Interviewer: The target is a cyanobacterial histidine kinase, or one domain of it: MSETAKLLYPSVEKLVNEIVAVNHAWKVASELFGEDSPLSISSRDLKTCLQVRLLRSYAPEQVYLIEDKESEGEPLYSLRLREPIGERLYAEHLPMRIAQEVFADKELELFKKI

The starting binder is an antibody Fv, numbered sequentially along each chain: VH: QVQLQESGPGLVKPSETLSLTCTVSGFIDDKLRIHWVRQAPGKGLEWLGVISLKGRTVYNTPFTSRLTISVDTSKNQFSLKLSSVTAADTAVYYCARLRSHALDHWGQGTLVTVSS VL: EIVLTQSPDFQSVTPKEKVTITCRASQSVGKYLHWYQQKPDQSPKLLIKHASELESGIPSRFSGSGSGTDFTLTINSLEAEDAATYYCQQSYYAPWTFGQGTKLEIK

The two are predicted to dock like this:
Amino acid sequence: MSETAKLLYPSVEKLVNEIVAVNHAWKVASELFGEDSPLSISSRDLKTCLQVRLLRSYAPEQVYLIEDKESEGEPLYSLRLREPIGERLYAEHLPMRIAQEVFADKELELFKKI
Amino acid sequence: QVQLQESGPGLVKPSETLSLTCTVSGFIDDKLRIHWVRQAPGKGLEWLGVISLKGRTVYNTPFTSRLTISVDTSKNQFSLKLSSVTAADTAVYYCARLRSHALDHWGQGTLVTVSS
Amino acid sequence: EIVLTQSPDFQSVTPKEKVTITCRASQSVGKYLHWYQQKPDQSPKLLIKHASELESGIPSRFSGSGSGTDFTLTINSLEAEDAATYYCQQSYYAPWTFGQGTKLEIK
Repeated sequence: MSETAKLLYPSVEKLVNEIVAVNHAWKVASELFGEDSPLSISSRDLKTCLQVRLLRSYAPEQVYLIEDKESEGEPLYSLRLREPIGERLYAEHLPMRIAQEVFADKELELFKKI
Repeated sequence: QVQLQESGPGLVKPSETLSLTCTVSGFIDDKLRIHWVRQAPGKGLEWLGVISLKGRTVYNTPFTSRLTISVDTSKNQFSLKLSSVTAADTAVYYCARLRSHALDHWGQGTLVTVSS
Repeated sequence: EIVLTQSPDFQSVTPKEKVTITCRASQSVGKYLHWYQQKPDQSPKLLIKHASELESGIPSRFSGSGSGTDFTLTINSLEAEDAATYYCQQSYYAPWTFGQGTKLEIK
């Protein structure tokens, strides 16, 4: 990413805060209107796009991936912060399926290094 | 077969609180969501808000300061309270079930008249 | 807020004729547009969901079409029992909104 592009993109803190807020909106919309409602789907997709941007901009130096061993549905990554933002240590979950569609295997292995 | 029935007082004085109950019976699953809709005499339908079985709500914007929707899961009862009523709140009040993004079952409605 | 505008507001119709009611949204609602029938002194009844999906138990003379901003409810060969007010409703964005209604009467 060029230095000019870095100046136009939000900080790690701003991106993480946006991801958390949109993830909450997704869960609210899913509960009230259904998981397949337009608002639920658009919120989920936006959250995912922000997580991909977070990884592209700040992984592996500030953000890394850990497999979520507690997931009961499709396999998930937990996005983890190397430095806490307040009390927060992670930026929600990203489906492994989506990560594999968007990133090369070598990139994903780099993102998993602790 | 789901069935919904609204109940409450037919007459409420201005400035008081309108209080209604929607009782849900028949087939009920854990995804039940109840919408409240009202219709002033001779007028169209106005969406008021929605509640899930977990008690989470979203209200139509003009009503956010006056409307409370709640649920008692032990009785399968959903309540609506509208404070500080005026004659403009005179309407038939309906509860309805959300299924597949549409309101597929409605109660019979209950008329509430706001008058001194 | 998404405004739904129906046309016409009122129509007097001869039995057996084809009736067309339109609904125009102020912004796209995709396929999340539904039609309800309300007879005098009754609660609304779901006729069509997702623009074109006929609800179970609704006569096949009812059909719906459209997507985005322009939608149509059609009644092929109107029957006397179809005298009612018809509402479109969008479930794309909260607050959910209804059209103003179209009243059909039988000549």

Where do they meet?

Designer: Every structure and binding effect here is predicted, and none is measured. The site includes the target's helical residues Val28, Glu31, Leu32, Phe33 and Pro38, and loop residues Asp36 and Ser37. Each variant is compared with the incumbent, the best design so far.

Interviewer: Heavy-chain Val50 rests against the target's Leu32 and Phe33, and light-chain Tyr92 against its Pro38. Does heavy-chain V50Y + light-chain Y92I improve binding?

Designer: No, the prediction is a regression. The new contacts are uncertain. Tyrosine may crowd the site, or isoleucine may cover the proline poorly, but neither swap is isolated.

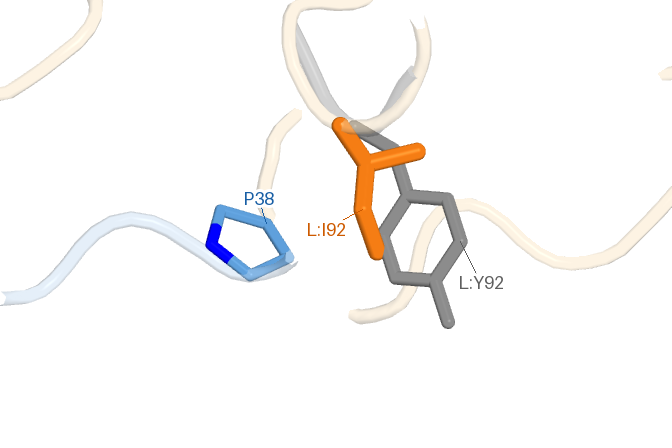
Light-chain Y92I near target Pro38, laid onto the incumbent's pose, with the old side chain gray, the new one orange and target residues blue. Dashes in these pictures mark polar contacts in a single prediction; the description keeps to bonds found in a majority of the models.

Interviewer: Light-chain Ser91 only grazes the target's Pro38. Does the S91R variant hold on more tightly?

Designer: Seemingly not; its predicted grip loosens. No reliable structure emerges, but a long, charged arginine may fit badly beside this nonpolar surface.

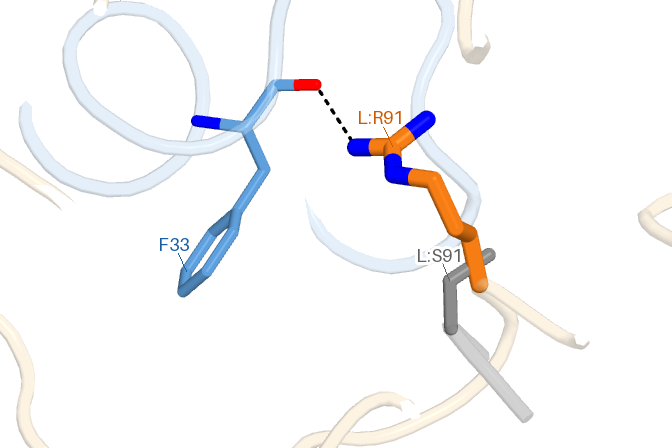
Light-chain S91R with target Phe33.

Interviewer: Light-chain Tyr32 lies against the target's Pro38. Would Y32I bind any differently?

Designer: Yes, more weakly, by prediction. Isoleucine's placement is unclear. Aromatic rings often stack well on proline, so losing that flat face may be the cost.

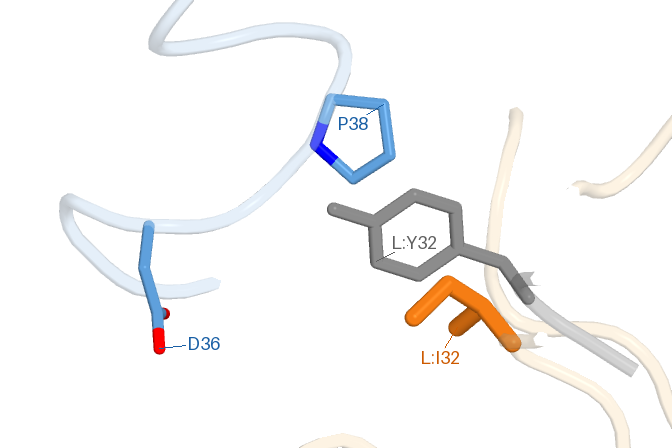
Light-chain Y32I with target Asp36 and Pro38.

Interviewer: Heavy-chain Arg33 touches the target's Leu32. Does binding get worse or better with heavy-chain R33K + light-chain Y32T, which also replaces that ring on Pro38?

Designer: Worse, most likely, going by the prediction. The geometry is unresolved, and either swap could cost some packing.

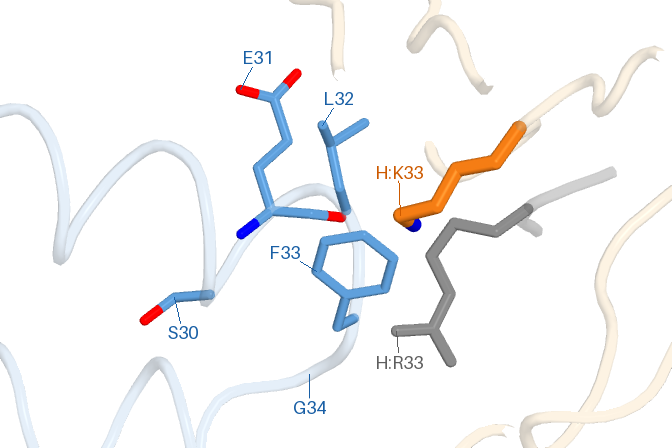
Heavy-chain R33K with target Ser30 through Gly34.

Interviewer: Heavy-chain His35 just brushes the target's Phe33. Does H35M make the binder less effective?

Designer: Yes, less effective, as computed. There are no dependable contacts to explain it, though histidine's compact, polar ring may support the pocket better than flexible methionine.

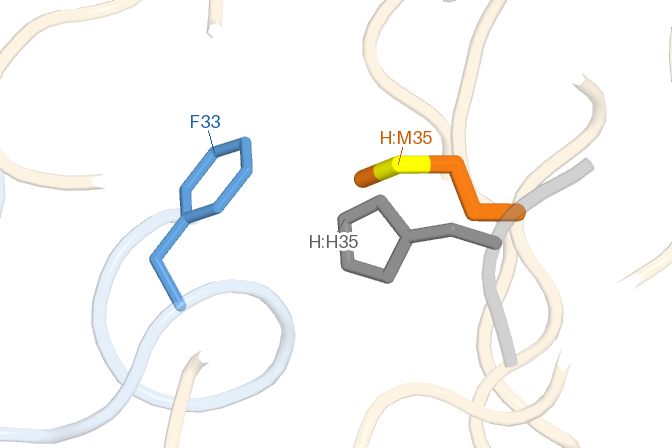
Heavy-chain H35M with target Phe33.

Interviewer: Heavy-chain Thr57 hardly reaches the target's Leu32, while heavy-chain Leu98 presses on its Phe33. Is T57N + L98I an improvement?

Designer: No; predicted binding is neither better nor worse, so neither swap is kept. The arrangement is uncertain, but one position is peripheral and the other stays hydrophobic, which may explain the tolerance.

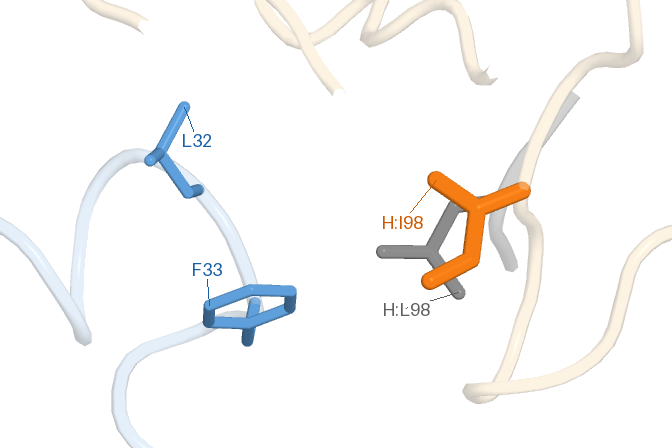
Heavy-chain L98I with target Leu32 and Phe33.

Interviewer: Heavy-chain H35Y + light-chain S91G replaces residues that skim the target's Phe33 and Pro38, respectively. Does it hold on more tightly?

Designer: Seemingly not; the modelled grip loosens, with no trustworthy picture of the contacts. Other swaps at both positions also fare worse, suggesting that these residues help shape the site despite touching little.

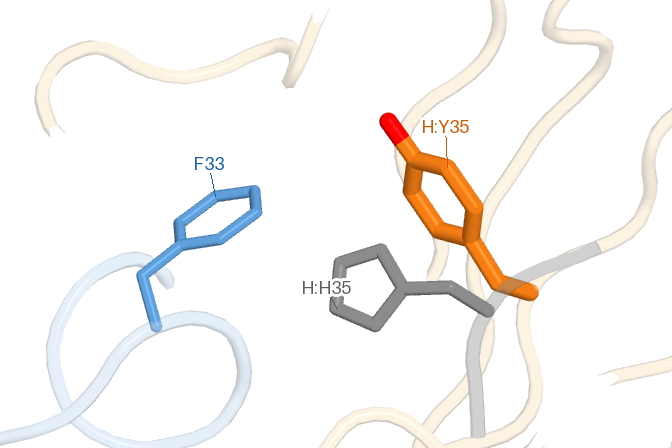
Heavy-chain H35Y with target Phe33.

Interviewer: Heavy-chain Val58 sits against the target's Leu32. Would V58N change binding?

Designer: No, essentially no change is predicted, and valine stays. Asparagine touches the target's Phe33 instead, so one contact may offset the other.

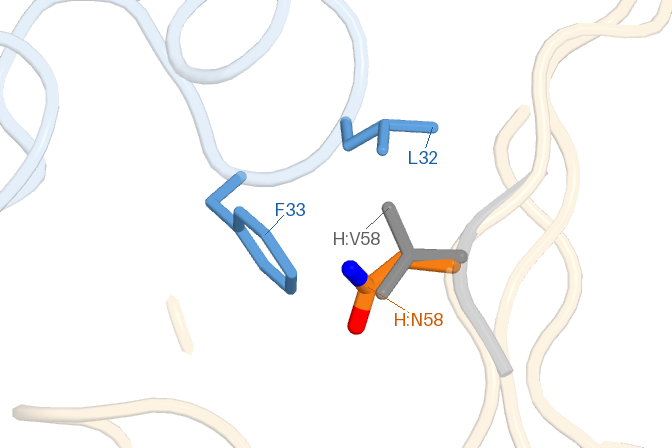
Heavy-chain V58N with target Leu32 and Phe33.

Interviewer: Back to heavy-chain Arg33, on the target's Leu32. Is binding worse or better with R33K alone?

Designer: Worse, the prediction suggests. Lysine cannot be placed confidently, but keeping a positive charge is apparently not enough here.

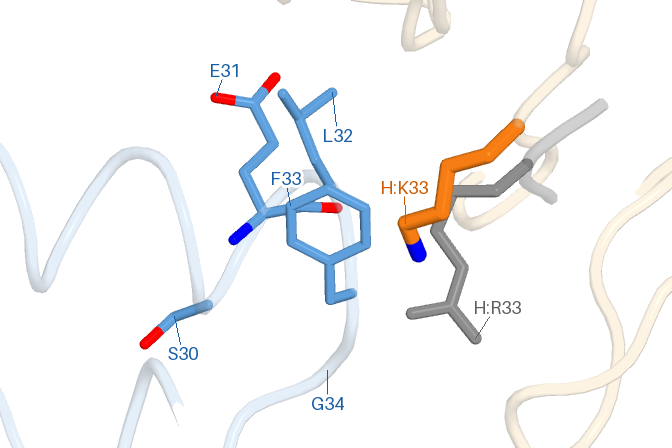
Heavy-chain R33K with target Ser30 through Gly34.

Interviewer: Heavy-chain Ser52 nestles against the target's Glu31 and hydrogen-bonds to it. Does S52K render the binder less effective?

Designer: Yes, it is expected to be less effective. Lysine's contacts are unknown. Although its charge complements glutamate, it may be too long for a spot where serine bonds at close range.

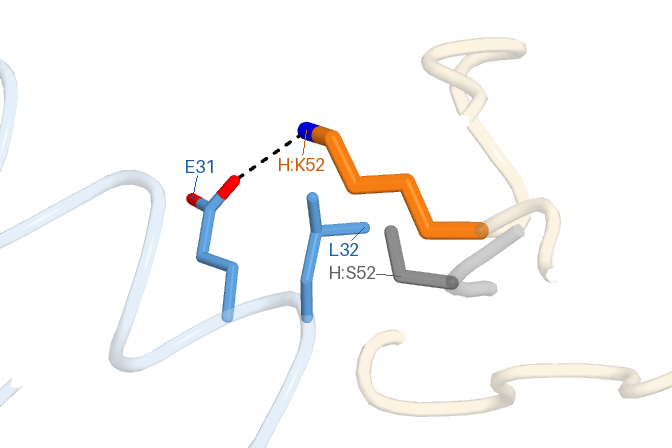
Heavy-chain S52K with target Glu31 and Leu32.

Interviewer: Heavy-chain R33D + L98G changes residues touching the target's Leu32 and Phe33, respectively. Is that an improvement?

Designer: No, a computed regression, so the starting design remains the incumbent. The structure is doubtful. Aspartate might repel the target's Glu31, and glycine removes a hydrophobic side chain, but their effects cannot be separated.

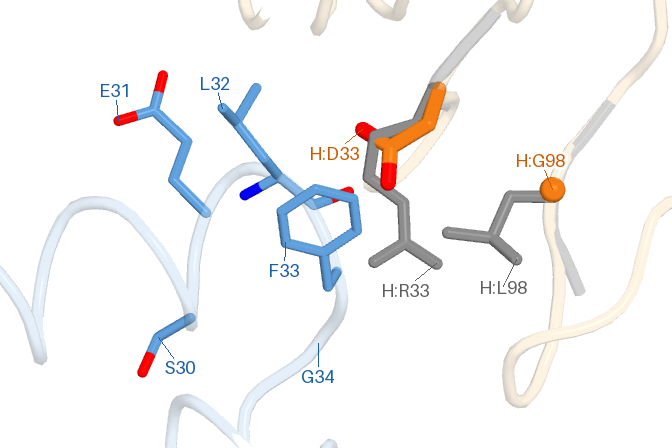
Heavy-chain R33D + L98G, laid onto the incumbent's pose, with target Ser30 through Gly34.

Interviewer: Heavy-chain Arg56 lies across the target's Val28, Glu31 and Leu32, forming a salt bridge with the glutamate. Does the R56V variant hold on more tightly?

Designer: Seemingly yes, and the predicted gain is large. It becomes the incumbent. Valine touches the same residues, while heavy-chain Lys54 takes over the salt bridge. Heavy-chain Arg33 gains a hydrogen bond to the target's Leu32 backbone, and heavy-chain Leu98 loses contact with Phe33. A compact nonpolar side chain probably suits this helix face better, especially when a neighbour can pair with the charge.

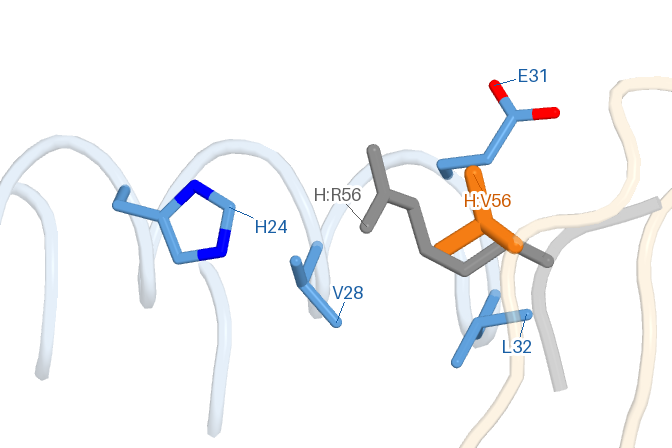
Heavy-chain R56V with target His24, Val28, Glu31 and Leu32.

Interviewer: In this incumbent, heavy-chain Val58 meets the target's Leu32, and light-chain Trp96 its Phe33. Would heavy-chain V58L + light-chain W96F bind any differently?

Designer: Yes, more strongly, as modelled, and both swaps carry forward. Both new side chains contact the target's Phe33, as does heavy-chain Leu98 again, while light-chain Tyr93 loses a contact with the target's Leu39. A longer aliphatic side chain and a smaller ring may enclose Phe33 more snugly, though neither can be credited alone.

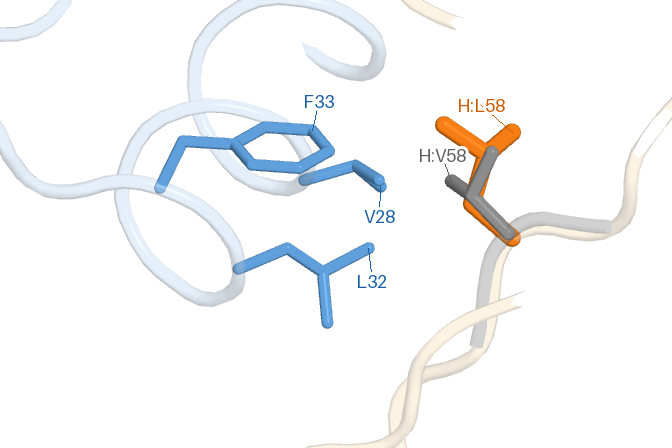
Heavy-chain V58L with target Val28, Leu32 and Phe33.

Interviewer: Heavy-chain Arg33 now hydrogen-bonds to the target's backbone at Glu31 and Leu32, and leans on Leu32. Does binding get worse or better with R33T?

Designer: Better, most likely, on the prediction, making this the incumbent. Threonine keeps the Leu32 contact without those hydrogen bonds, and heavy-chain His35 settles against the target's Phe33. A short, neutral side chain may allow a closer fit that lysine does not, although the lysine variants have different neighbours.

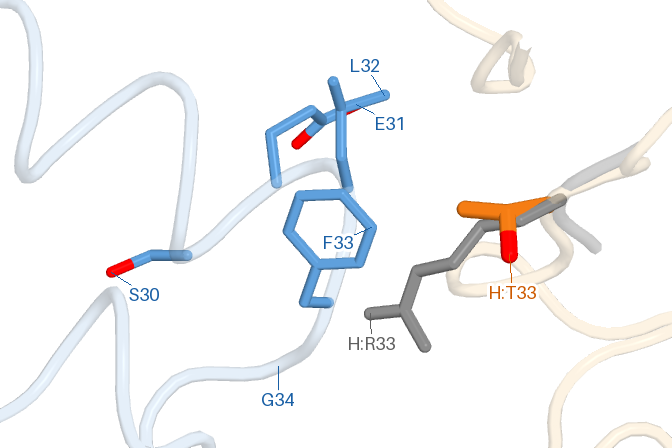
Heavy-chain R33T with target Ser30 through Gly34.

Interviewer: Heavy-chain Lys54 touches the target's Glu31 and forms a salt bridge with it. Does K54R make the binder less effective?

Designer: No; it is predicted to be about equally effective, so lysine stays. Arginine keeps both interactions, suggesting that either positive side chain serves.

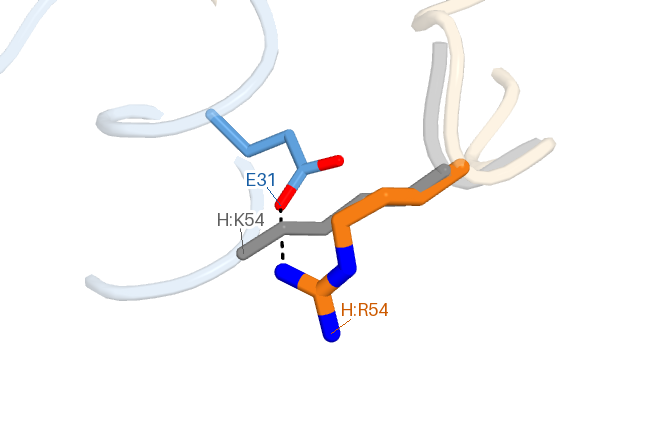
Heavy-chain K54R with target Glu31.

Interviewer: Which design comes out best overall?

Designer: The one carrying heavy-chain R33T + R56V + V58L and light-chain W96F: VH: QVQLQESGPGLVKPSETLSLTCTVSGFIDDKLTIHWVRQAPGKGLEWLGVISLKGVTLYNTPFTSRLTISVDTSKNQFSLKLSSVTAADTAVYYCARLRSHALDHWGQGTLVTVSS VL: EIVLTQSPDFQSVTPKEKVTITCRASQSVGKYLHWYQQKPDQSPKLLIKHASELESGIPSRFSGSGSGTDFTLTINSLEAEDAATYYCQQSYYAPFTFGQGTKLEIK

Its predicted binding is far better than the starting design's, with moderate confidence in the modelled interface.

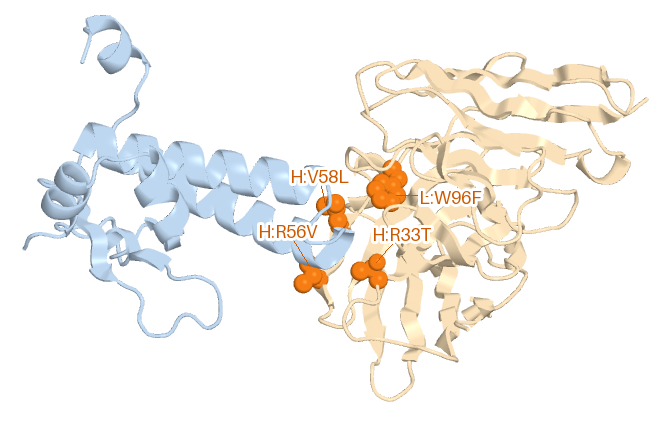
The final complex, with the target pale blue, the binder pale orange and side chains that differ from the start as orange spheres.

Interviewer: What does this target want from a binder?

Designer: The predictions favor close, largely nonpolar packing around the target's Val28, Leu32 and Phe33. Compact heavy-chain Thr33, Val50 and Val56 cover Leu32, with Val56 also reaching Val28. Heavy-chain His35, Val50, Leu58 and Leu98 join light-chain Phe96 around Phe33.

For polar partners, they favor small heavy-chain Ser52 and a positive charge at heavy-chain position 54 beside the target's Glu31. Heavy-chain His101 hydrogen-bonds to the target's Asp36, though no variant tests it. Light-chain Tyr32 and Tyr92 supply aromatic faces for the target's Pro38.

They argue against lysine at heavy-chain positions 33 and 52, arginine at heavy-chain 56 or light-chain 91, and replacing heavy-chain His35 or light-chain Tyr32. At heavy-chain 33 and 56, a compact fit appears to be worth more than arginine's hydrogen bonds or salt bridge.